# Designing a nanobody against a putative ArsR family regulatory protein

The target, a putative ArsR family regulatory protein from Pseudomonadota: MSIDLDEIIKALAHPVRRDILNWLKDPKVQFPEQVHNHEYGICAGQIDQRCGLSQSTVSAHLATLQRAGLISSQKAGQWHFFRRNEDVIQAFIQAITEELSLPQ

The starting nanobody, numbered sequentially along its chain: QVQLQESGGGLVQAGESLRLSCAASGGTSSINAMGWFRQAPGKEREFVASIDVGDGETYAMDFVKGRFTISRDNSKNTLYLQMNSLKPEDTAVYYCAAEADIVDGDRSYYKDYWGQGTQVTVSS

Predicted complex (target, then binder):
């Protein structure tokens, strides 16, 4: 799996984007009011509401996370659902650990 | 304050047709999209079909493609779902949904509204 380390670091350099990633760890707990199937992920409207920011602002954050490969979307009609890319997130954690860790 | 009221559900035999209706009222000028979802016993609510209020673009899931047709009467703010060639697997409560823009002070965000649901039961 190939990841863009610089792009991921840039995407994580905003607290709202980190909040979104953290909330998506446990969608049923963090978004209990979503009645859509949580297997699709979390719809943009639920993320908008939780952020308390405009839809255009949140959409830009989601686009940044998606360009970095940290989340992916599934479209169901006009509804967009977002999920974490766990393989990408794990590969990033491993890569940054190897790059910054002291030798054992 | 969007309010949605479904109607048209019922008991039918496999192969028959039903037409569901959803009347929207209250704050309807803020609606961006409308759609149908369904919830079978023991399952989470799943997307069926939707329509964009502005340009009329429609989308339907593969499991209903060719059998179900979504449409909307803009003058009446009424959403329809024509369900043909019904199967027992289509048995579910069908919910109307609307996505709307909400303006709260200096910000806007999307909010989903739901009807109470209408039961569709397809016997073999």
């Amino acid at each position: 799996m190939s990841i863009d380390l610089d792009e991921i670091i840039k995407a994580l350099a905003h607290p709202v984007r980190r909040d979104i990633l953290n909330w998506l760890k446990d969608p049923k707990v963090q978004f209990p009011e979503q009645v859509h199937n949580h297997e699709y992920g979390i719809c943009a409207g639920q993320i908008d509401q939780r952020c308390g920011l405009s839809q255009s602002t949140v959409s830009a954050h989601l686009a940044t996370l998606q360009r970095a490969g940290l989340i992916s979307s599934q479209k169901a009609g006009q509804w967009h659902f977002f999920r974490r890319n766990e393989d990408v997130i794990q590969a990033f954690i491993q890569a940054i650990t190897e790059e910054l860790s002291l030798p054992q | 304050q969007v309010q949605l009221q479904e109607s048209g559900g019922g008991l039918v035999q496999a192969g028959e047709s039903l037409r569901l209706s959803c009347a929207a009222s209250g704050g309807t000028s803020s609606i961006n999209a409308m759609g149908w979802f369904r919830q079978a016993p023991g399952k989470e609510r799943e997307f069926v079909a939707s329509i964009d209020v502005g340009d009329g673009e429609t989308y339907a899931m593969d499991f209903v493609k060719g059998r179900f047709t979504i449409s909307r009467d803009n003058s009446k703010n009424t959403l329809y779902l024509q369900m043909n060639s019904l199967k027992p697997e289509d048995t579910a409560v069908y919910y109307c949904a609307a996505e709307a823009d909400i303006v709260d002070g200096d910000r806007s965000y999307y909010k989903d509204y739901w009807g109470q649901g209408t039961q569709v039961t397809v016997s073999s």

Every structure and effect described here is predicted, and none comes from a measurement.

## 1. p.Ser108Leu

Say we engineer p.Ser108Leu into the binder's CDR3 loop: gain, loss, or no real change in predicted binding? A loss. Neither version can be placed reliably on the target, so contacts offer no explanation. The starting nanobody remains the template, the best design so far, on which each new mutant is built.

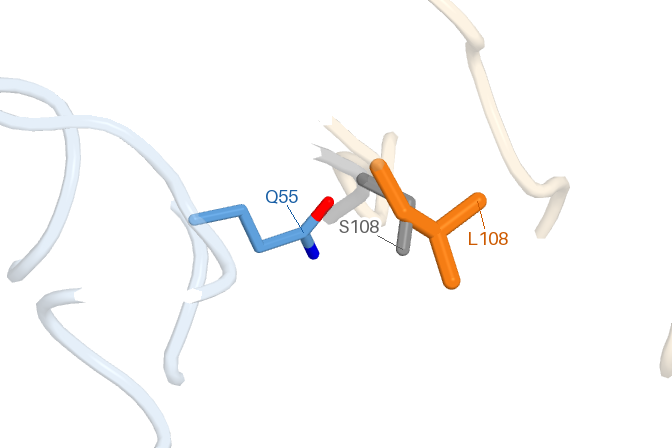
p.Ser108Leu near target Gln55, with the old binder overlaid on the new pose (old side chain gray, new orange, target blue). These views use one predicted model apiece and draw its polar contacts as dashes; the text goes by what most predictions agree on, which may be fewer bonds.

## 2. p.Tyr109Trp

What does p.Tyr109Trp in CDR3 do to predicted affinity? It raises it sharply. The binder now settles into a defined position, with its Trp109 against target helix residues Asp48 and Gln49. The larger ring may supply enough packing surface to anchor the loop. This mutant becomes the template.

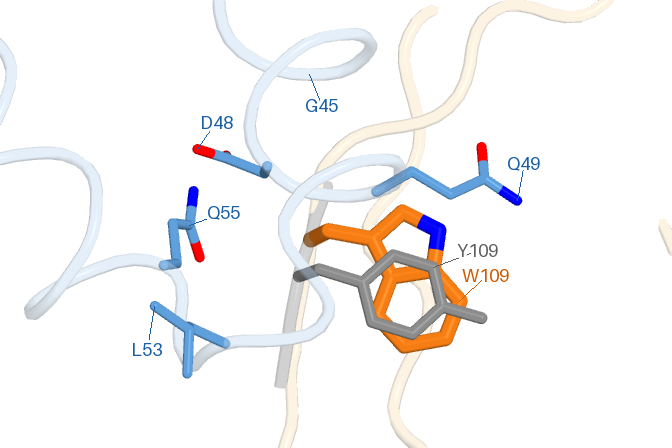
p.Tyr109Trp among target Gly45, Asp48, Gln49, Leu53 and Gln55.

## 3. p.Glu99Leu, p.Tyr110Arg, p.Asp112Glu

How do p.Glu99Leu, p.Tyr110Arg and p.Asp112Glu, all in CDR3, affect the modelled bound state? They stabilise it, and all three enter the template.

Binder Tyr110 only rests against target Gln55. Arginine, long, positive and rich in hydrogen-bond donors, adds a salt bridge to target Asp48, hydrogen bonds with Gln55 and Ser59, and packing against Ala44. Binder Leu99 keeps glutamate's contact with target Trp79 and also meets Gln78. Binder Glu112, longer than aspartate, hydrogen-bonds to target His36 as well as Trp79. Any of these could contribute.

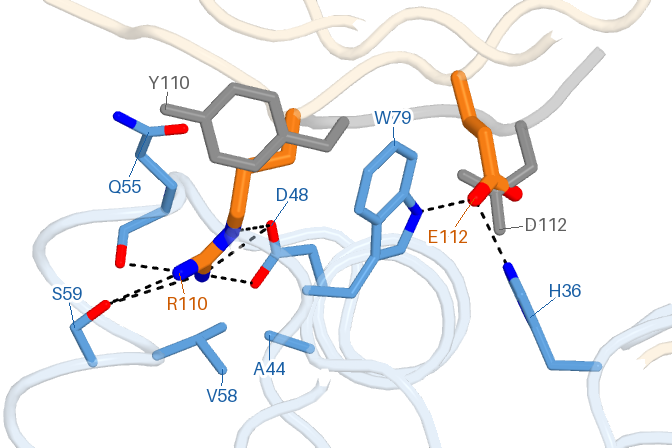
p.Tyr110Arg and p.Asp112Glu with target His36, Asp48, Gln55, Ser59 and Trp79.

## 4. p.Ala33Pro, p.Gly35Val, p.Trp109Phe

Up, down, or flat: where does predicted binding go with p.Ala33Pro, p.Gly35Val and p.Trp109Phe? Far down, leaving no dependable binding mode. In the template's CDR1, Ala33 lies against target Gln78 and Gly35 grazes target Trp79, while binder Trp109 now only skims target Leu53, Ser54 and Gln55. Proline could distort CDR1, or valine could crowd Trp79, but the effects cannot be separated.

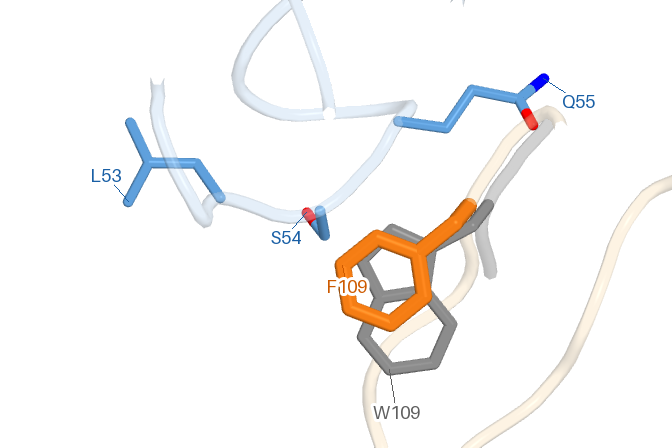
p.Trp109Phe beside target Leu53, Ser54 and Gln55.

## 5. p.Leu99Met, p.Ser108Thr, p.Trp109Tyr

Suppose we introduce p.Leu99Met, p.Ser108Thr and p.Trp109Tyr: is binding expected to gain, lose or hold? It loses. Binder Met99 gives up leucine's contact with target Gln78, and binder Phe47 drops its backbone hydrogen bond to target Tyr40. Binder Thr108 adds a backbone hydrogen bond to target Ser54 and binder Tyr109 stays loosely engaged, which apparently does not compensate.

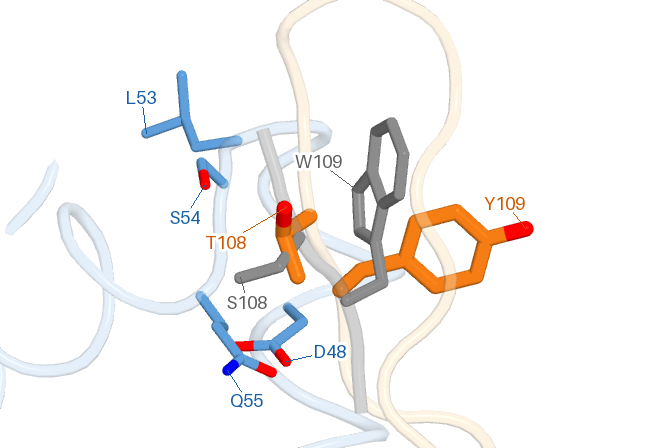
p.Ser108Thr and p.Trp109Tyr near target Asp48, Leu53, Ser54 and Gln55.

## 6. p.Ser50Leu

What does p.Ser50Leu in CDR2 do to computed affinity? It lowers it drastically, and the binder's placement becomes uncertain. Binder Ser50 hydrogen-bonds to target Gln78 while nestling against Trp79. Leucine's side chain cannot make that bond and is probably too bulky for the space.

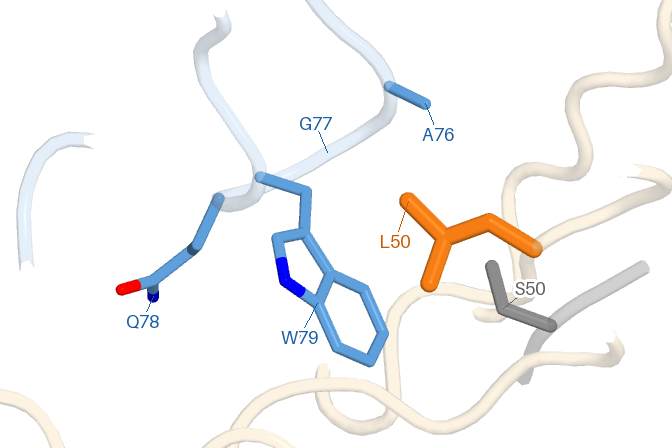
p.Ser50Leu beside target Ala76, Gly77, Gln78 and Trp79.

## 7. p.Asp52Asn

How would you characterise the impact of p.Asp52Asn on the predicted complex? It is destabilised. Either side chain at this CDR2 position only brushes target Gln78, so local contacts do not explain why removing the charge hurts. Farther away, binder Phe47 loses its bond to target Tyr40 and binder Arg107 leaves target Ser54, though binder Tyr59 gains contact with target Ala76.

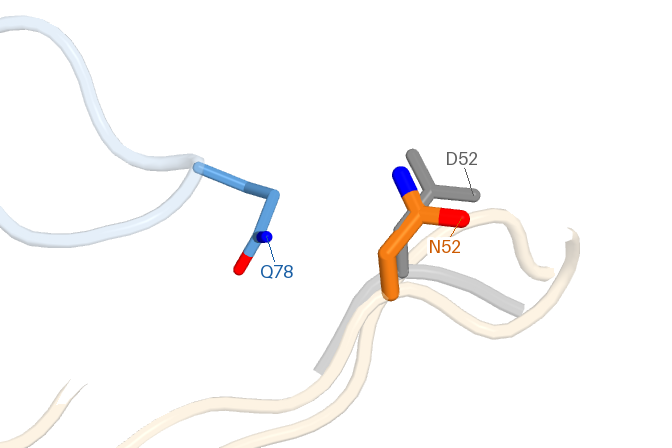
p.Asp52Asn next to target Gln78.

## 8. p.Ile51Met, p.Asp52Tyr, p.Arg110Lys

Is modelled binding up, down, or flat with p.Ile51Met, p.Asp52Tyr and p.Arg110Lys? Steeply down. Both CDR2 positions remain at the fringe of target Gln78. Binder Lys110 keeps the positive charge but loses the salt bridge to target Asp48 and the hydrogen bonds to Gln55 and Ser59. This suggests that arginine's broad guanidinium group matters beyond its charge, although the CDR2 replacements may share the blame.

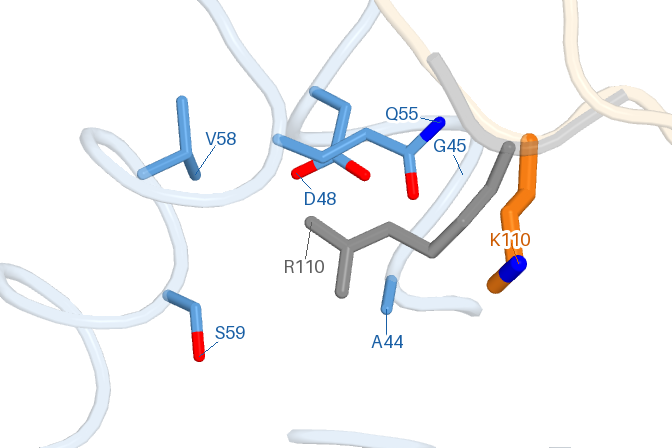
p.Arg110Lys among target Ala44, Gly45, Asp48, Gln55 and Ser59.

## 9. p.Leu99Gln, p.Ser108Leu, p.Glu112Asn

Say we build in p.Leu99Gln, p.Ser108Leu and p.Glu112Asn: gain, loss, or no change in computed binding? A large loss. Binder Gln99 misses target Gln78, binder Leu108 retains only the backbone bond with target Gln55, and the shorter, neutral Asn112 no longer bonds to target His36. Hydrogen bonds from framework Glu44 and Arg45 to target His38 and Val35 also disappear, so the damage may have several sources.

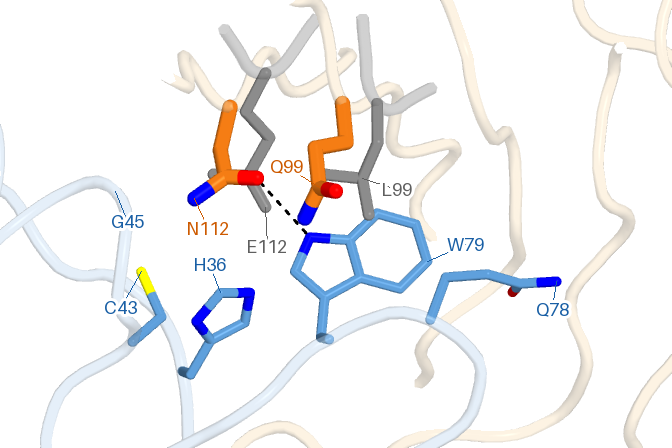
p.Glu112Asn and p.Leu99Gln with target His36, Gln78 and Trp79.

## 10. p.Gly35Asp

What happens to predicted affinity with p.Gly35Asp? It falls a long way, and no reliable docking remains. Binder Gly35 sits at the edge of target Trp79. Aspartate probably forces bulk and charge into a spot with little room for either.

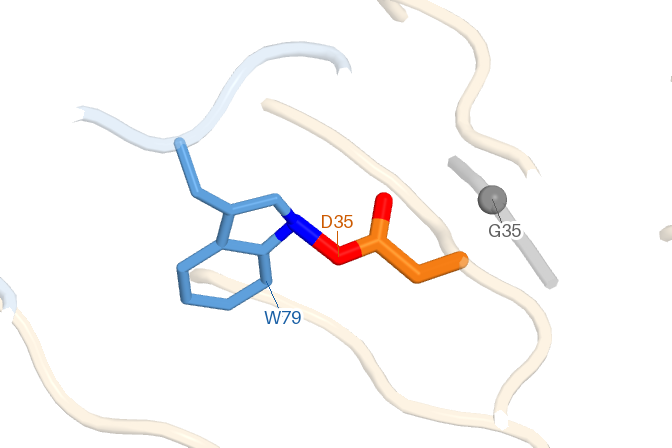
p.Gly35Asp beside target Trp79.

## 11. p.Trp109Leu

How does the modelled bound state respond to p.Trp109Leu? It is stabilised, and Leu109 joins the template. Like tryptophan, leucine makes only glancing contacts, here with target Gln49, Leu53 and Gln55.

Elsewhere, framework Glu44 and Arg45 settle against target His36, and Glu44 bonds to the backbone of target Asn37, while binder Arg45, Phe47 and Arg110 give up backbone hydrogen bonds. The smaller side chain may let the binder seat itself better, now that Arg110 engages target Asp48.

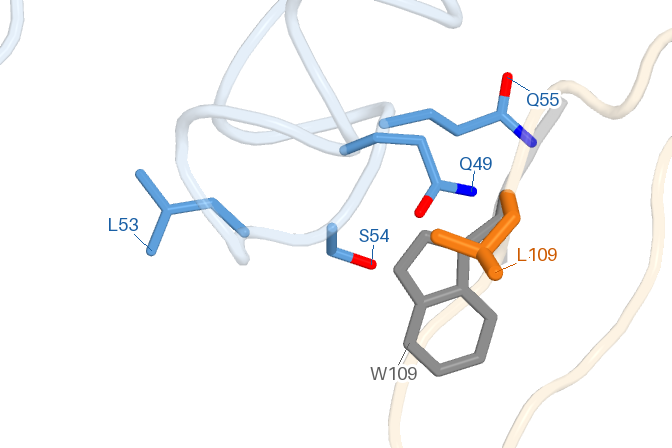
p.Trp109Leu near target Gln49, Leu53, Ser54 and Gln55.

## 12. p.Ser108Leu

Up, down, or flat: how does p.Ser108Leu affect predicted binding in this template? Flat, so serine stays. The backbone-to-backbone hydrogen bond with target Gln55 survives, and leucine trades serine's side-chain bond for packing on the same residue. This replacement hurts the starting nanobody, so its effect seems to depend on context.

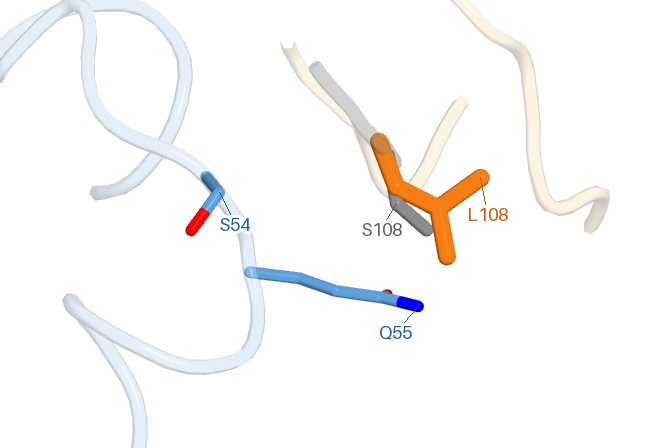
p.Ser108Leu beside target Ser54 and Gln55.

## 13. p.Ser29Gly, p.Asn32Lys, p.Leu109Trp

If we engineer in p.Ser29Gly, p.Asn32Lys and p.Leu109Trp, is the prediction a gain, a loss, or no change in binding? A heavy loss. Restoring binder Trp109 undoes the latest improvement, and the framework's new contacts with target His36 and Asn37 vanish. Neither CDR1 position touches the target consistently, before or after, so any further cost from them is probably indirect.

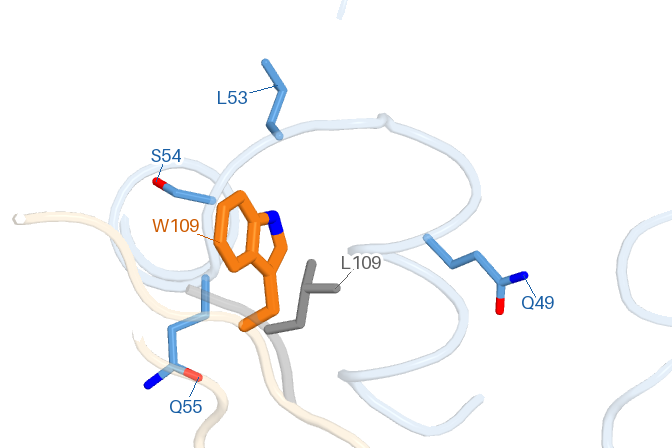
p.Leu109Trp with target Gln49, Leu53, Ser54 and Gln55.

## 14. p.Ser50Thr, p.Tyr59His, p.Leu99Met

What do p.Ser50Thr, p.Tyr59His and p.Leu99Met do to expected affinity? They lower it. All three positions let go of target Gln78: binder Thr50 lacks serine's hydrogen bond to its backbone, and binder His59 and Met99 no longer lie against it. Contacts with target Gly77 and Trp79 persist, making the looser hold on Gln78 a plausible cause.

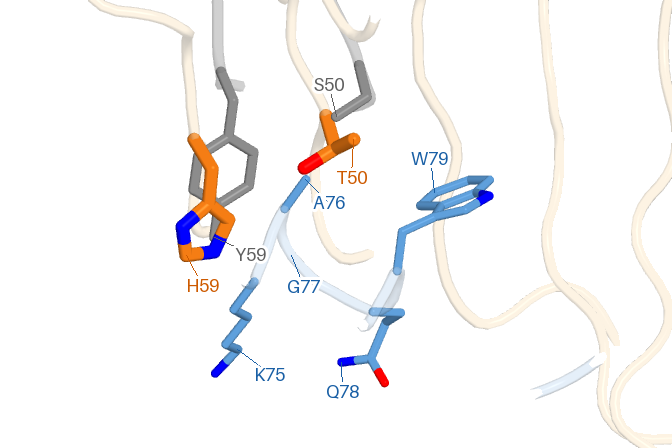
p.Ser50Thr and p.Tyr59His along target Lys75 to Trp79.

## 15. p.Ser108Thr, p.Leu109Tyr, p.Arg110Tyr

How would you describe the computed bound state after p.Ser108Thr, p.Leu109Tyr and p.Arg110Tyr? It is destabilised. Binder Thr108 keeps the backbone bond with target Gln55, and binder Tyr109 leans on target Asp48. Binder Tyr110, however, forfeits the salt bridge to Asp48 and the bond to target Ser59, while binder Asp101 loses its bond to Gln55. Aromatic packing seems a poor substitute for this polar network.

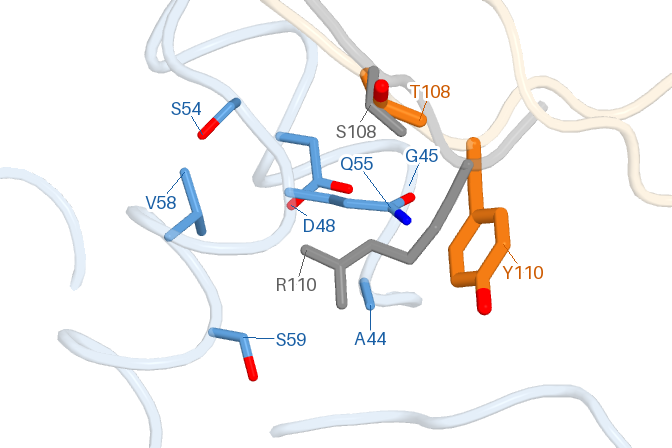
p.Arg110Tyr and p.Ser108Thr among target Ala44, Asp48, Ser54, Gln55 and Ser59.

## 16. p.Gly35Trp

Does p.Gly35Trp send predicted binding up or down, or leave it flat? Far down, with no trustworthy placement of the binder. Tryptophan probably collides with target Trp79, which glycine only just reaches. Valine and aspartate fit the same picture of a cramped site.

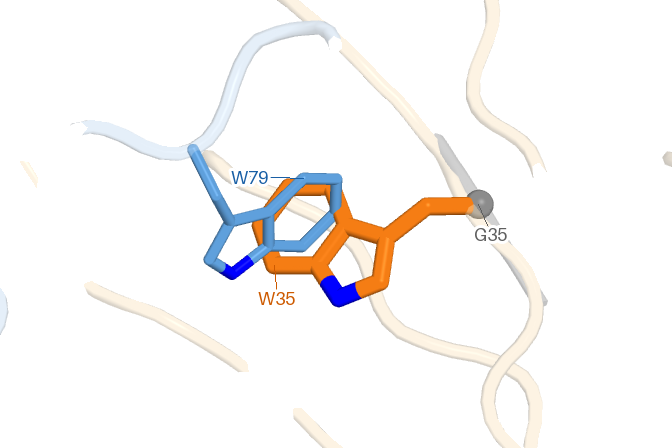
p.Gly35Trp near target Trp79, with the mutant overlaid on the template's pose.

## What this target wants from a binder

The best design is mutant 11, predicted to bind far better than the start. It carries p.Glu99Leu, p.Tyr109Leu, p.Tyr110Arg and p.Asp112Glu.

Its sequence: QVQLQESGGGLVQAGESLRLSCAASGGTSSINAMGWFRQAPGKEREFVASIDVGDGETYAMDFVKGRFTISRDNSKNTLYLQMNSLKPEDTAVYYCAALADIVDGDRSLRKEYWGQGTQVTVSS

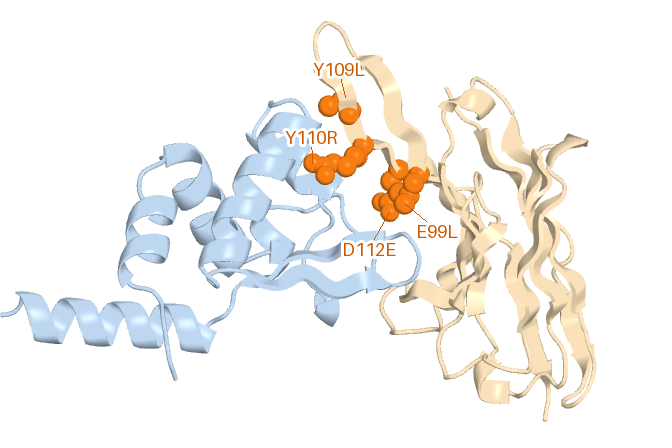
The final complex, with the target pale blue, the binder pale orange and side chains that differ from the start as orange spheres.

Around target Gln78 and Trp79, the predictions favor small binder residues, Gly35 and Ser50, with Ala33, Tyr59 and Leu99 packing alongside and Asp52 nearby. At the target's helical patch, they favor binder Arg110 linking Asp48, Gln55 and Ser59. Binder position 108 pairs its backbone with target Gln55 and accepts serine or leucine in the best design, where position 109 does better with leucine than tryptophan.

Near target His36, the modelled interface uses a long hydrogen-bond acceptor, binder Glu112, together with framework Phe37, Glu44, Arg45 and Trp114. Those framework residues are never varied, and the preferences at binder positions 33, 59, 99, 110 and 112 rest on combined replacements.

The predictions argue against adding bulk at binder positions 35 and 50, neutralising Asp52, loosening the hold on target Gln78, or treating lysine as a stand-in for binder Arg110.